Researcher: What surface does this antibody Fv cover, on the P-II family nitrogen regulator from a Dehalococcoidia bacterium?

The target sequence: MIKIEAVIKPEKATEIGMALMDAGVGGYFLSNVTGKGNEKGIEVTTGGTKKFRRATVPKTIITTVVDESQKEMVISILLKNAKTGDGEIGDGKIFISNVEEVIRVRTNERGKEAL

The starting Fv: VH: EVQLVQSGAEVKKPGASVKVSCKASGYTITDYWMYWVRQAPGQGLEWIGEIKPLDGSTNFNEKFKSRATLTVDTSTSTAYLELSSLRSEDTAVYYCARGFVLRYWGQGTLVTVSS VL: DIQMTQSPSSLSASVGDRVTITCKASQNVKSVLAWFQQKPGKAPKGLIYSASRLMSGVPSRFSGSGSGTDFTLTISSLQPEDFATYYCQQQYSDLWTFGQGTKVEIK

This is the structural model for those sequences.
């Protein structure tokens, strides 16, 4: 099993979540975070000179745990829906990691049954 | 119940334009990409392009890029395909479909281009 | 462009037969491949996505397999309602392409 974490623009979270559910992904989590990347910060004027204040920007992390057979489909959905126009800096990143085991807390079920 | 209802059949002369509508119901049209596919008589399926209703961004099969226009009117929940400079080889059934996995399809619109 | 080539172009079969249709991509499409069924005068209907996953409401006699460039749709026991044309489609590239179709006819 794999965990897919997509760091995306917050305004795209609903659309991406809906696309994942429509494609048969079992569920996902949203986390609101702030991040620093290659984006410029907030423009401010100090002493009559324009500067970019070094600041974090709002991002949303969409997290889902899926079977390996869904991996490439989920990646394709994320790439298609997360882009702004033809692709912009700050459109996001996708992190993929292995999940050793999933355990349902209510029932102690393990593995695929616990998803 | 998600439904995509397309406009009726059209007969056009070479060089004219046609505008096919696809009215969406049972969901919020801005939540999903809309796809356009055609099928010439006795032929297979051909992808025309797609539109993201949320921001109007599009991707096209290069074959149609110079002649096709995709739009969405979110106030009426209706997607449109306009194809200009029609030729006899554009005679086909035109379909709209929703979502990355193409789960829902319109009933099709026959466009006949007679010389 | 990624070309999708189906084999065979048509076949004749009887109710109860096991039917296998292949689809070959000209480039690696990972597992981002779908299968569709189309009956005359009707819109296509989705069967399989992600190469092997059944769409909701599709009978379990349909199955898909493969990854990379070689894919297979199998109907384990053909039913009267399965006589149709079947298409594969890759959704891996920005330019989506369909196979030319495989017509399944009554023998």
């Amino acid at each position: 099993m794999i965990k897919i974490e997509a760091v995306i623009k917050p305004e795209k979270a609903t659309e991406i979540g809906m696309a994942l559910m429509d494609a048969g992904v079992g569920g996902y989590f949203l986390s609101n975070v702030t991040g620093k990347g290659n984006e410029k910060g907030i423009e401010v004027t100090t002493g009559g000179t324009k500067k970019f204040r070094r600041a974090t920007v709002p991002k949303t992390i969409i997290t889902t745990v899926v079977d390996e057979s869904q991996k490439e489909m989920v990646i394709s959905i994320l790439l298609k829906n997360a882009k702004t126009g033809d692709g912009e800096i700050g459109d996001g990143k996708i992190f993929i990691s292995n999940v050793e085991e999933v355990i349902r807390v209510r029932t102690n079920e393990r593995g695929k049954e616990a998803l | 119940e998600v439904q995509l209802v397309q406009s009726g059949a059209e007969v056009k002369k070479p060089g004219a334009s046609v505008k096919v509508s696809c009215k969406a119901s049972g969901y919020t049209i801005t939540d999903y990409w809309m796809y356009w596919v055609r099928q010439a008589p006795g032929q297979g399926l051909e992808w025309i392009g797609e539109i993201k209703p949320l921001d109007g961004s599009t991707n096209f099969n290069e074959k149609f890029k110079s002649r096709a226009t995709l739009t969405v009117d979110t106030s009426t929940s209706t997607a449109y395909l306009e194809l200009s400079s029609l030729r006899s080889e554009d005679t086909a059934v035109y379909y709209c479909a929703r979502g990355f996995v193409l789960r829902y399809w319109g009933q099709g619109t026959l466009v006949t281009v007679s010389s | 462009d990624i070309q999708m080539t189906q084999s065979p172009s048509s076949l004749s079969a009887s109710v109860g037969d096991r039917v296998t249709i292949t689809c070959k991509a000209s480039q690696n499409v990972k597992s981002v491949l779908a299968w569709f069924q189309q009956k005359p005068g009707k819109a296509p209907k989705g069967l399989i996505y992600s190469a092997s996953r059944l769409m909701s409401g599709v009978p379990s006699r349909f199955s898909g397999s493969g990854s990379g460039t070689d894919f297979t749709l199998t109907i384990s026991s053909l039913q009267p309602e399965d006589f149709a044309t079947y298409y594969c489609q890759q959704q891996y590239s920005d330019l989506w392409t369909f196979g030319q179709g495989t017509k399944v006819e009554i023998k």

Modeller: It covers a mostly helical face, roughly Glu11 to Ala23 and Ser69 to Asn81, plus neighbouring loop residues. The surface mixes hydrophobic, polar and charged side chains. All structures and binding outcomes here come from computation, with no experimental measurement behind them.

Binder residues carry HC for heavy chain or LC for light chain, and unmarked residues are the target's. Numbering runs sequentially along each chain.

Researcher: What does HC leucine 54 to arginine do, in CDR-H2?

Modeller: It is predicted to boost binding, and this design becomes the baseline. The leucine only grazes the target's Glu15, whereas the arginine lies against it. A long, positive side chain plausibly suits that acidic neighbour better.

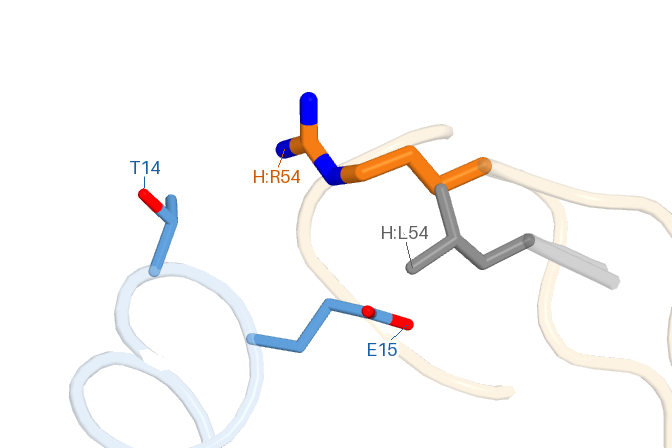
HC leucine 54 to arginine near target Thr14 and Glu15, with the old side chain gray, the new one orange and target residues blue. Dashes in these pictures mark polar contacts in a single prediction; the text counts only contacts that most of the models share.

Researcher: And HC serine 57 to glutamate, in the same loop?

Modeller: Computed binding goes down, so serine stays. It has no consistent contact with the target, and the glutamate merely brushes Gly85. So faint a contact does not explain the drop.

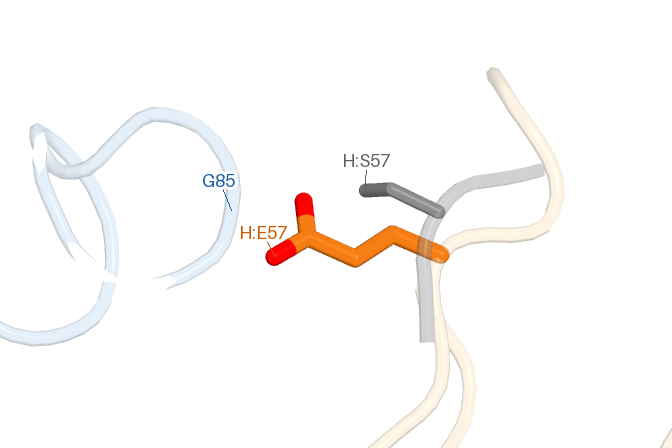
HC serine 57 to glutamate, with target Gly85.

Researcher: How does LC arginine 53 to phenylalanine fare, in CDR-L2?

Modeller: It scores below the baseline and is dropped. Both side chains rest against Gln70, but only arginine hydrogen-bonds to Ser69. Packing is also lost between HC Lys52 and Glu15, and between LC Trp96 and Lys80. This polar edge of the target seems to prefer a hydrogen-bond donor to a nonpolar ring.

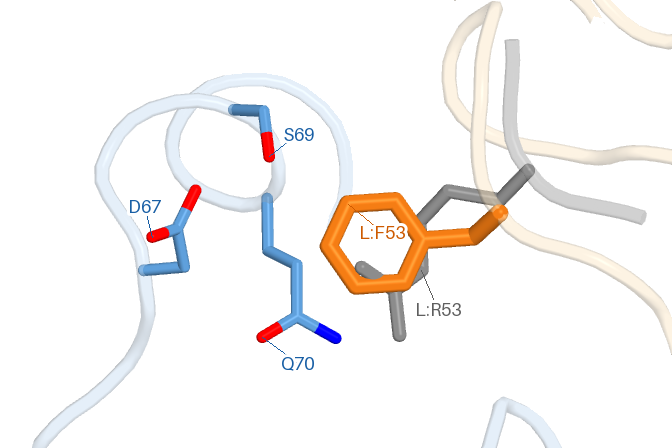
LC arginine 53 to phenylalanine, with target Asp67, Ser69 and Gln70.

Researcher: What about HC tyrosine 104 to asparagine, in CDR-H3?

Modeller: Predicted binding is about the same, and the baseline keeps tyrosine. The ring hardly reaches Asp22, and asparagine makes no steady contact, so there appears to be little to lose.

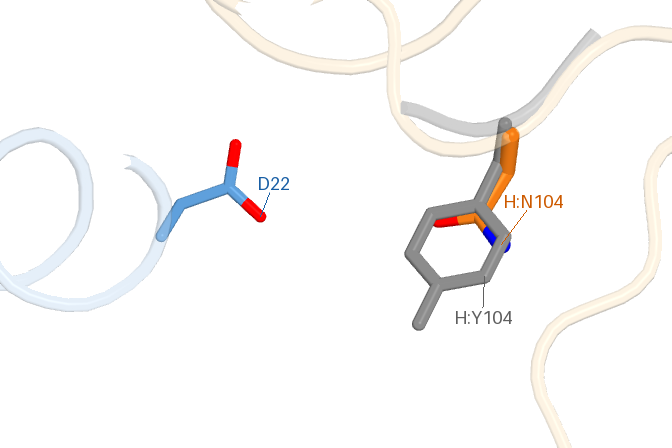
HC tyrosine 104 to asparagine, with target Asp22.

Researcher: What happens with LC valine 32 to threonine, in CDR-L1?

Modeller: The modelled interaction gets weaker, and valine remains. Threonine sits against Glu72 as valine does, but LC Ser50 loses its packing with Met73. The edit keeps the shape while swapping a methyl for a hydroxyl, which may be unwelcome so near the target's methionine.

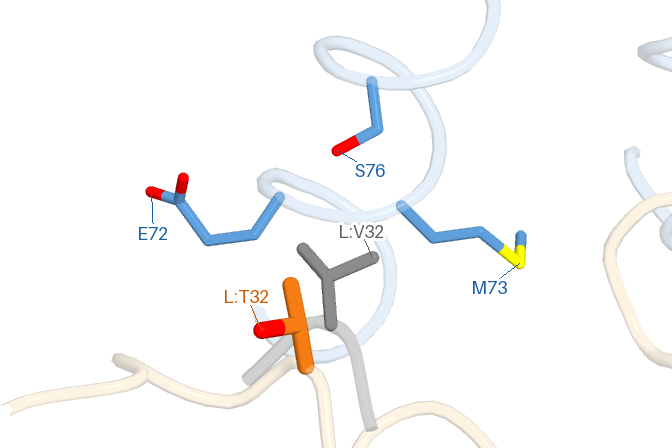
LC valine 32 to threonine, with target Glu72, Met73 and Ser76.

Researcher: And HC glycine 99 to aspartate, in CDR-H3?

Modeller: That is predicted to diminish binding, so glycine is kept. Glycine just skims Asp22, while aspartate presses against it, putting like charges together. HC Phe100 and LC Val32 gain contact with Met73, but HC Trp33 comes off Lys80, HC Val101 off Ala23 and LC Ser50 off Met73. Repulsion, crowding or both could be responsible.

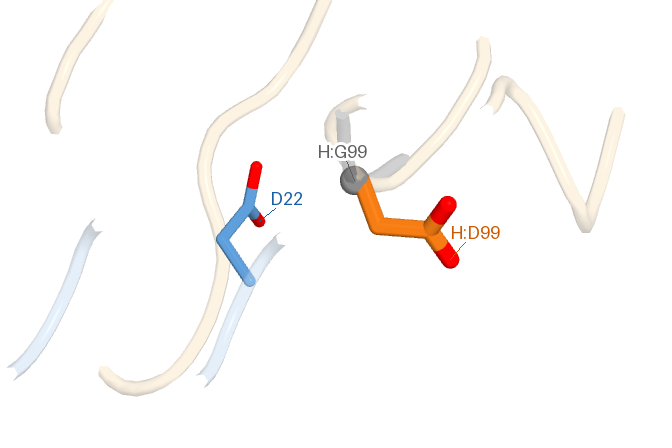
HC glycine 99 to aspartate near target Asp22, with the old binder laid onto the new pose.

Researcher: What about HC tryptophan 33 to isoleucine, in CDR-H1?

Modeller: Computed binding goes up, making this the new baseline. Isoleucine keeps the packing against Lys80 and Asn81, though tryptophan's hydrogen bond to Asn81 goes. Meanwhile HC Lys52 gives up its packing and salt bridge with Glu15, settles against Asn81 and hydrogen-bonds to the backbone of Lys80 and Lys83. The smaller side chain may make room for that lysine to reach the backbone carbonyls.

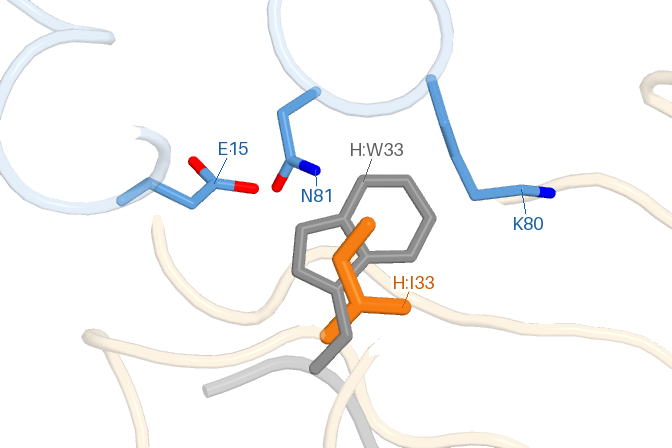
HC tryptophan 33 to isoleucine, with target Glu15, Lys80 and Asn81.

Researcher: How does LC valine 32 to phenylalanine do?

Modeller: It scores far below the baseline and is discarded. Valine nestles against Glu72, Met73 and Ser76. With phenylalanine the complex cannot be placed reliably, so its contacts are unknown. The ring may simply be too large to fit against this helix.

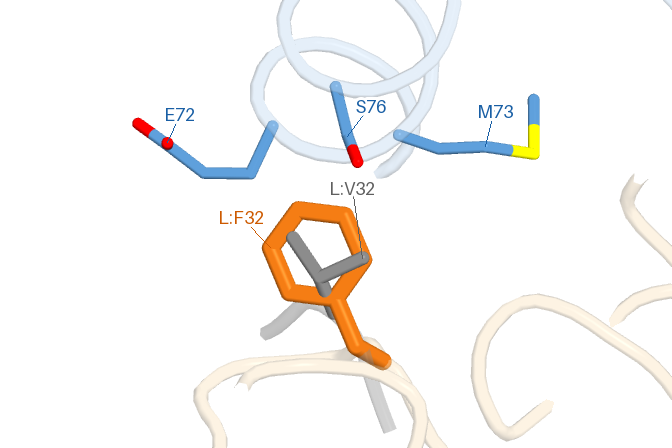
LC valine 32 to phenylalanine, with target Glu72, Met73 and Ser76.

Researcher: And HC glutamate 50 to aspartate, in CDR-H2?

Modeller: Computed binding holds roughly level, and glutamate stays. The shorter acid keeps the salt bridge to Lys80, although neither it nor LC Trp96 now packs against that lysine. This suggests that charge matters more here than length.

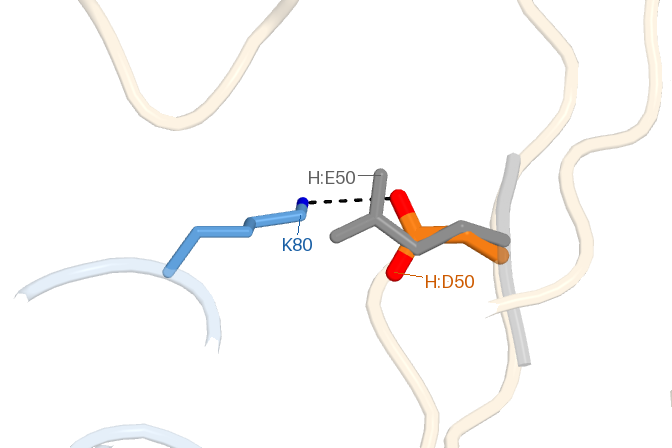
HC glutamate 50 to aspartate, with target Lys80.

Researcher: What comes of HC valine 101 to phenylalanine, in CDR-H3?

Modeller: The design scores about even with the baseline and is not carried forward. Valine touches Ala23, and the ring extends that to Asp22, Met73 and Ile77. However, Asp22 loses its packing with HC Tyr32 and its salt bridge with HC Arg103, and HC Tyr35 leaves Lys80. The gains and losses appear to cancel.

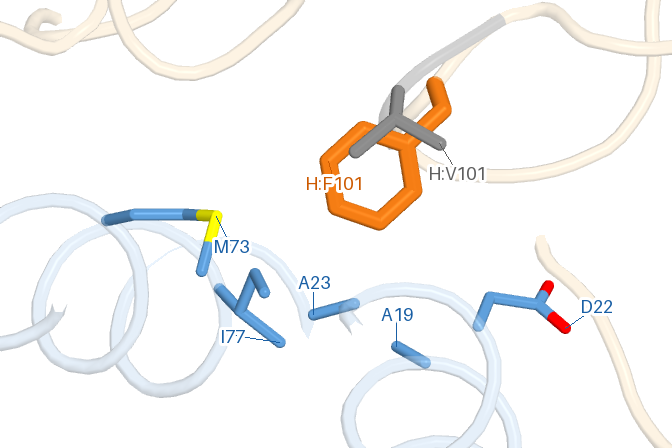
HC valine 101 to phenylalanine, with target Ala19, Asp22, Ala23, Met73 and Ile77.

Researcher: What about LC aspartate 94 to glutamine, in CDR-L3?

Modeller: The modelled interaction is essentially unchanged, so aspartate remains. Its salt bridge with Lys83 gives way to a hydrogen bond from the glutamine's backbone to Lys80. Either the new bond compensates or the salt bridge contributes little.

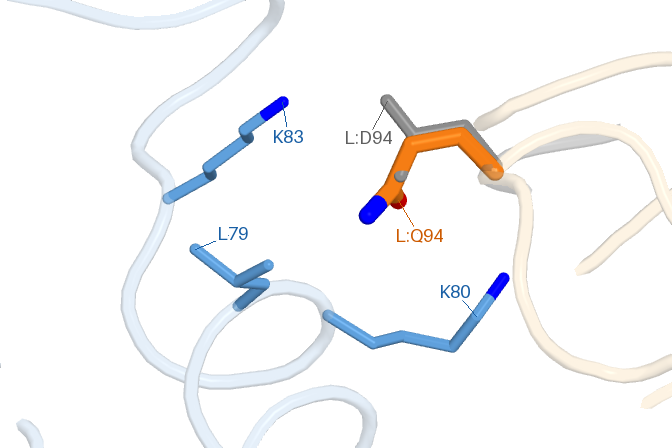
LC aspartate 94 to glutamine, with target Leu79, Lys80 and Lys83.

Researcher: And HC glycine 99 to glutamate?

Modeller: Computed binding goes down sharply, and the baseline stands. Like glycine, glutamate scarcely meets Asp22, but the binder shifts on the target. HC Ile33 moves from Lys80 to Ala19 and Asp22, while HC Asp31 and HC Tyr32 lose Met18. Together with the aspartate design, this suggests that an acid fits poorly here, though it does not separate charge from size.

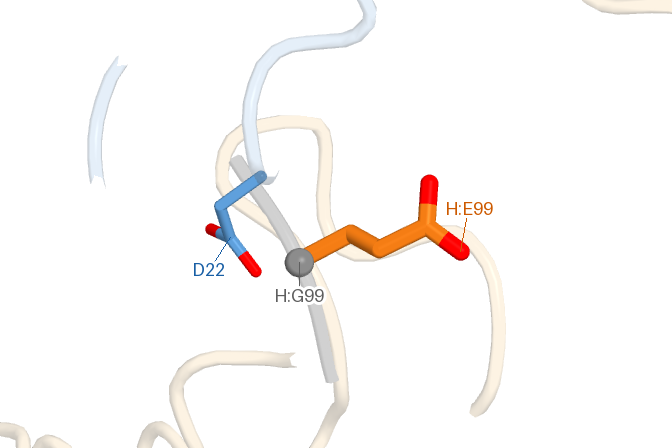
HC glycine 99 to glutamate near target Asp22, with the old binder laid onto the new pose.

Researcher: What does LC tyrosine 49 to tryptophan do, in the framework?

Modeller: It makes little difference to predicted binding, and tyrosine is retained. Either ring lies against Ala23 and Met73. The hydrogen bond to the Ala23 backbone disappears, as does the contact of HC Tyr35 with Lys80, so aromatic packing may be this position's main contribution.

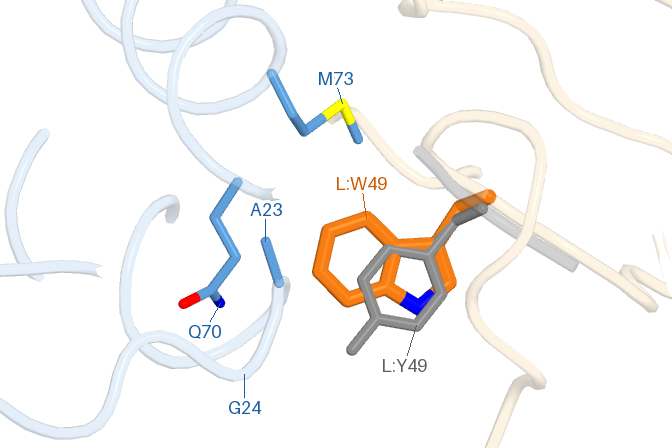
LC tyrosine 49 to tryptophan, with target Ala23, Gly24, Gln70 and Met73.

Researcher: How about HC valine 101 to tyrosine?

Modeller: The modelled interaction gets weaker, so valine stays. Tyrosine meets Met73 instead of Ala23. HC Tyr35 loses Lys80, LC Val32 loses Met73, and the salt bridge from HC Arg103 to Asp22 breaks. Since phenylalanine is tolerated, bulk alone is an unlikely cause. The added hydroxyl may stop the ring from finding the packing that offsets such losses.

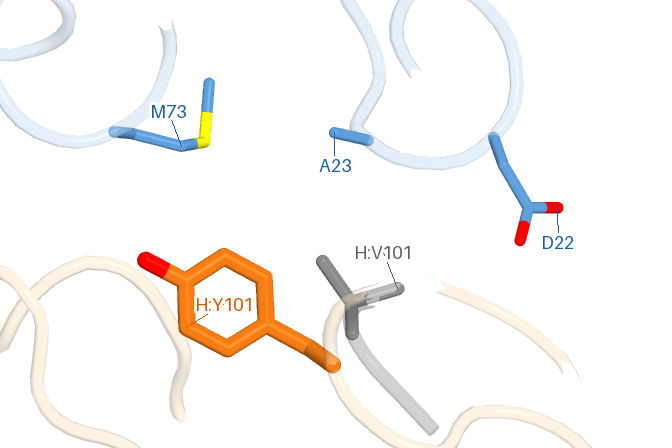
HC valine 101 to tyrosine, with target Asp22, Ala23 and Met73.

Researcher: And HC tyrosine 104 to valine?

Modeller: It scores on a par with the baseline, which is left as it is. Neither residue holds a steady contact with the target. HC Arg103 gains packing against Asp22, with no evident benefit.

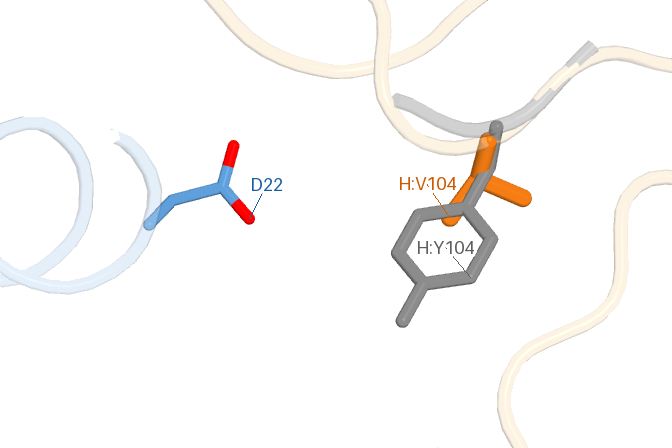
HC tyrosine 104 to valine, with target Asp22.

Researcher: What happens with HC tyrosine 32 to leucine, in CDR-H1?

Modeller: The modelled interaction gets stronger, and the edit joins the baseline. Leucine keeps the contacts with Met18 and Asp22 and adds Ala19. Elsewhere, HC Arg54 gains packing with Glu15 and HC Phe100 with Met73, while HC Arg103 loses its salt bridge to Asp22 and LC Ser50 its packing with Met73. A branched aliphatic side chain may follow this helix surface more closely than a flat ring.

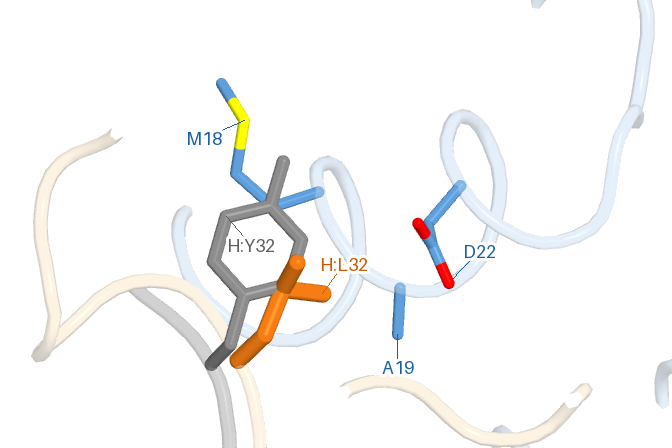
HC tyrosine 32 to leucine, with target Met18, Ala19 and Asp22.

Researcher: What about LC serine 50 to asparagine, in CDR-L2?

Modeller: Computed binding hardly moves, and serine is kept. Serine lightly touches Ser69, Gln70 and Met73, whereas asparagine hydrogen-bonds to the Ser69 backbone and leans on Met73. Among other shifts, HC Arg103 regains its salt bridge to Asp22, but HC Arg54 loses packing with Glu15 and HC Phe100 with Met73. It looks like an even trade.

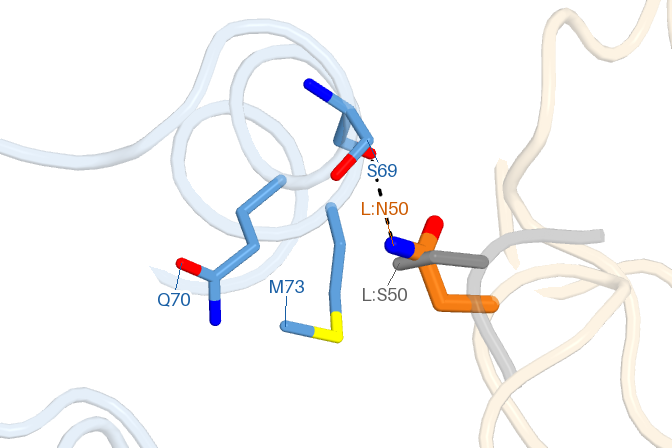
LC serine 50 to asparagine, with target Ser69, Gln70 and Met73.

Researcher: Which design comes out best overall?

Modeller: The one combining HC leucine 54 to arginine, HC tryptophan 33 to isoleucine and HC tyrosine 32 to leucine. It scores far above the start, and its interface is predicted with confidence.

Its sequence: VH: EVQLVQSGAEVKKPGASVKVSCKASGYTITDLIMYWVRQAPGQGLEWIGEIKPRDGSTNFNEKFKSRATLTVDTSTSTAYLELSSLRSEDTAVYYCARGFVLRYWGQGTLVTVSS VL: DIQMTQSPSSLSASVGDRVTITCKASQNVKSVLAWFQQKPGKAPKGLIYSASRLMSGVPSRFSGSGSGTDFTLTISSLQPEDFATYYCQQQYSDLWTFGQGTKVEIK

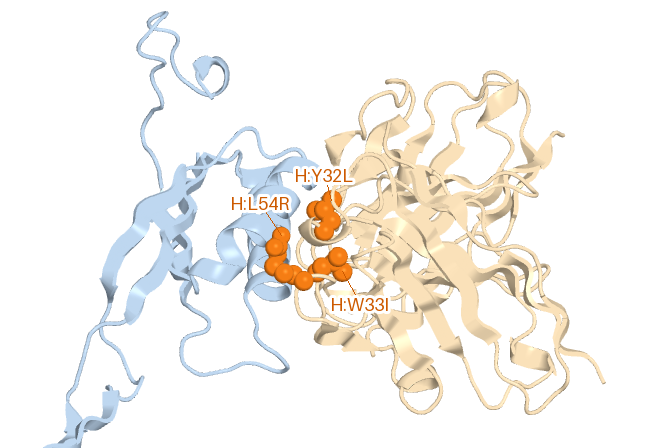
The whole final complex, with the target pale blue, the binder pale orange and the side chains that differ from the start as orange spheres.

Researcher: So what does this target want from a binder?

Modeller: The predictions favor medium-sized aliphatic side chains in CDR-H1, with HC Leu32 against Met18, Ala19 and Asp22, and HC Ile33 against Lys80. The hydrophobic centre is covered by HC Phe100 on Met73 and Ile77, HC Val101 on Ala23, and LC Val32 and an aromatic LC residue 49 on Met73.

Around that centre they favor complementary charges and hydrogen-bond donors. In the best design HC Arg54 forms a salt bridge with Glu15, HC Arg98 with Asp22, and HC Glu50 with Lys80, where aspartate also serves. HC Lys52 bonds to the backbone of Lys80 and Lys83, and LC Arg53 to Ser69. The case for HC Lys52, HC Arg98 and HC Phe100 rests on contacts alone, since no design changes them.

The predictions argue against an acid in place of HC Gly99 beside Asp22, threonine or especially phenylalanine at LC 32, phenylalanine at LC 53, tyrosine at HC 101 and glutamate at HC 57. A larger side chain that reaches more of the target brings no predicted gain here when other contacts are given up in exchange.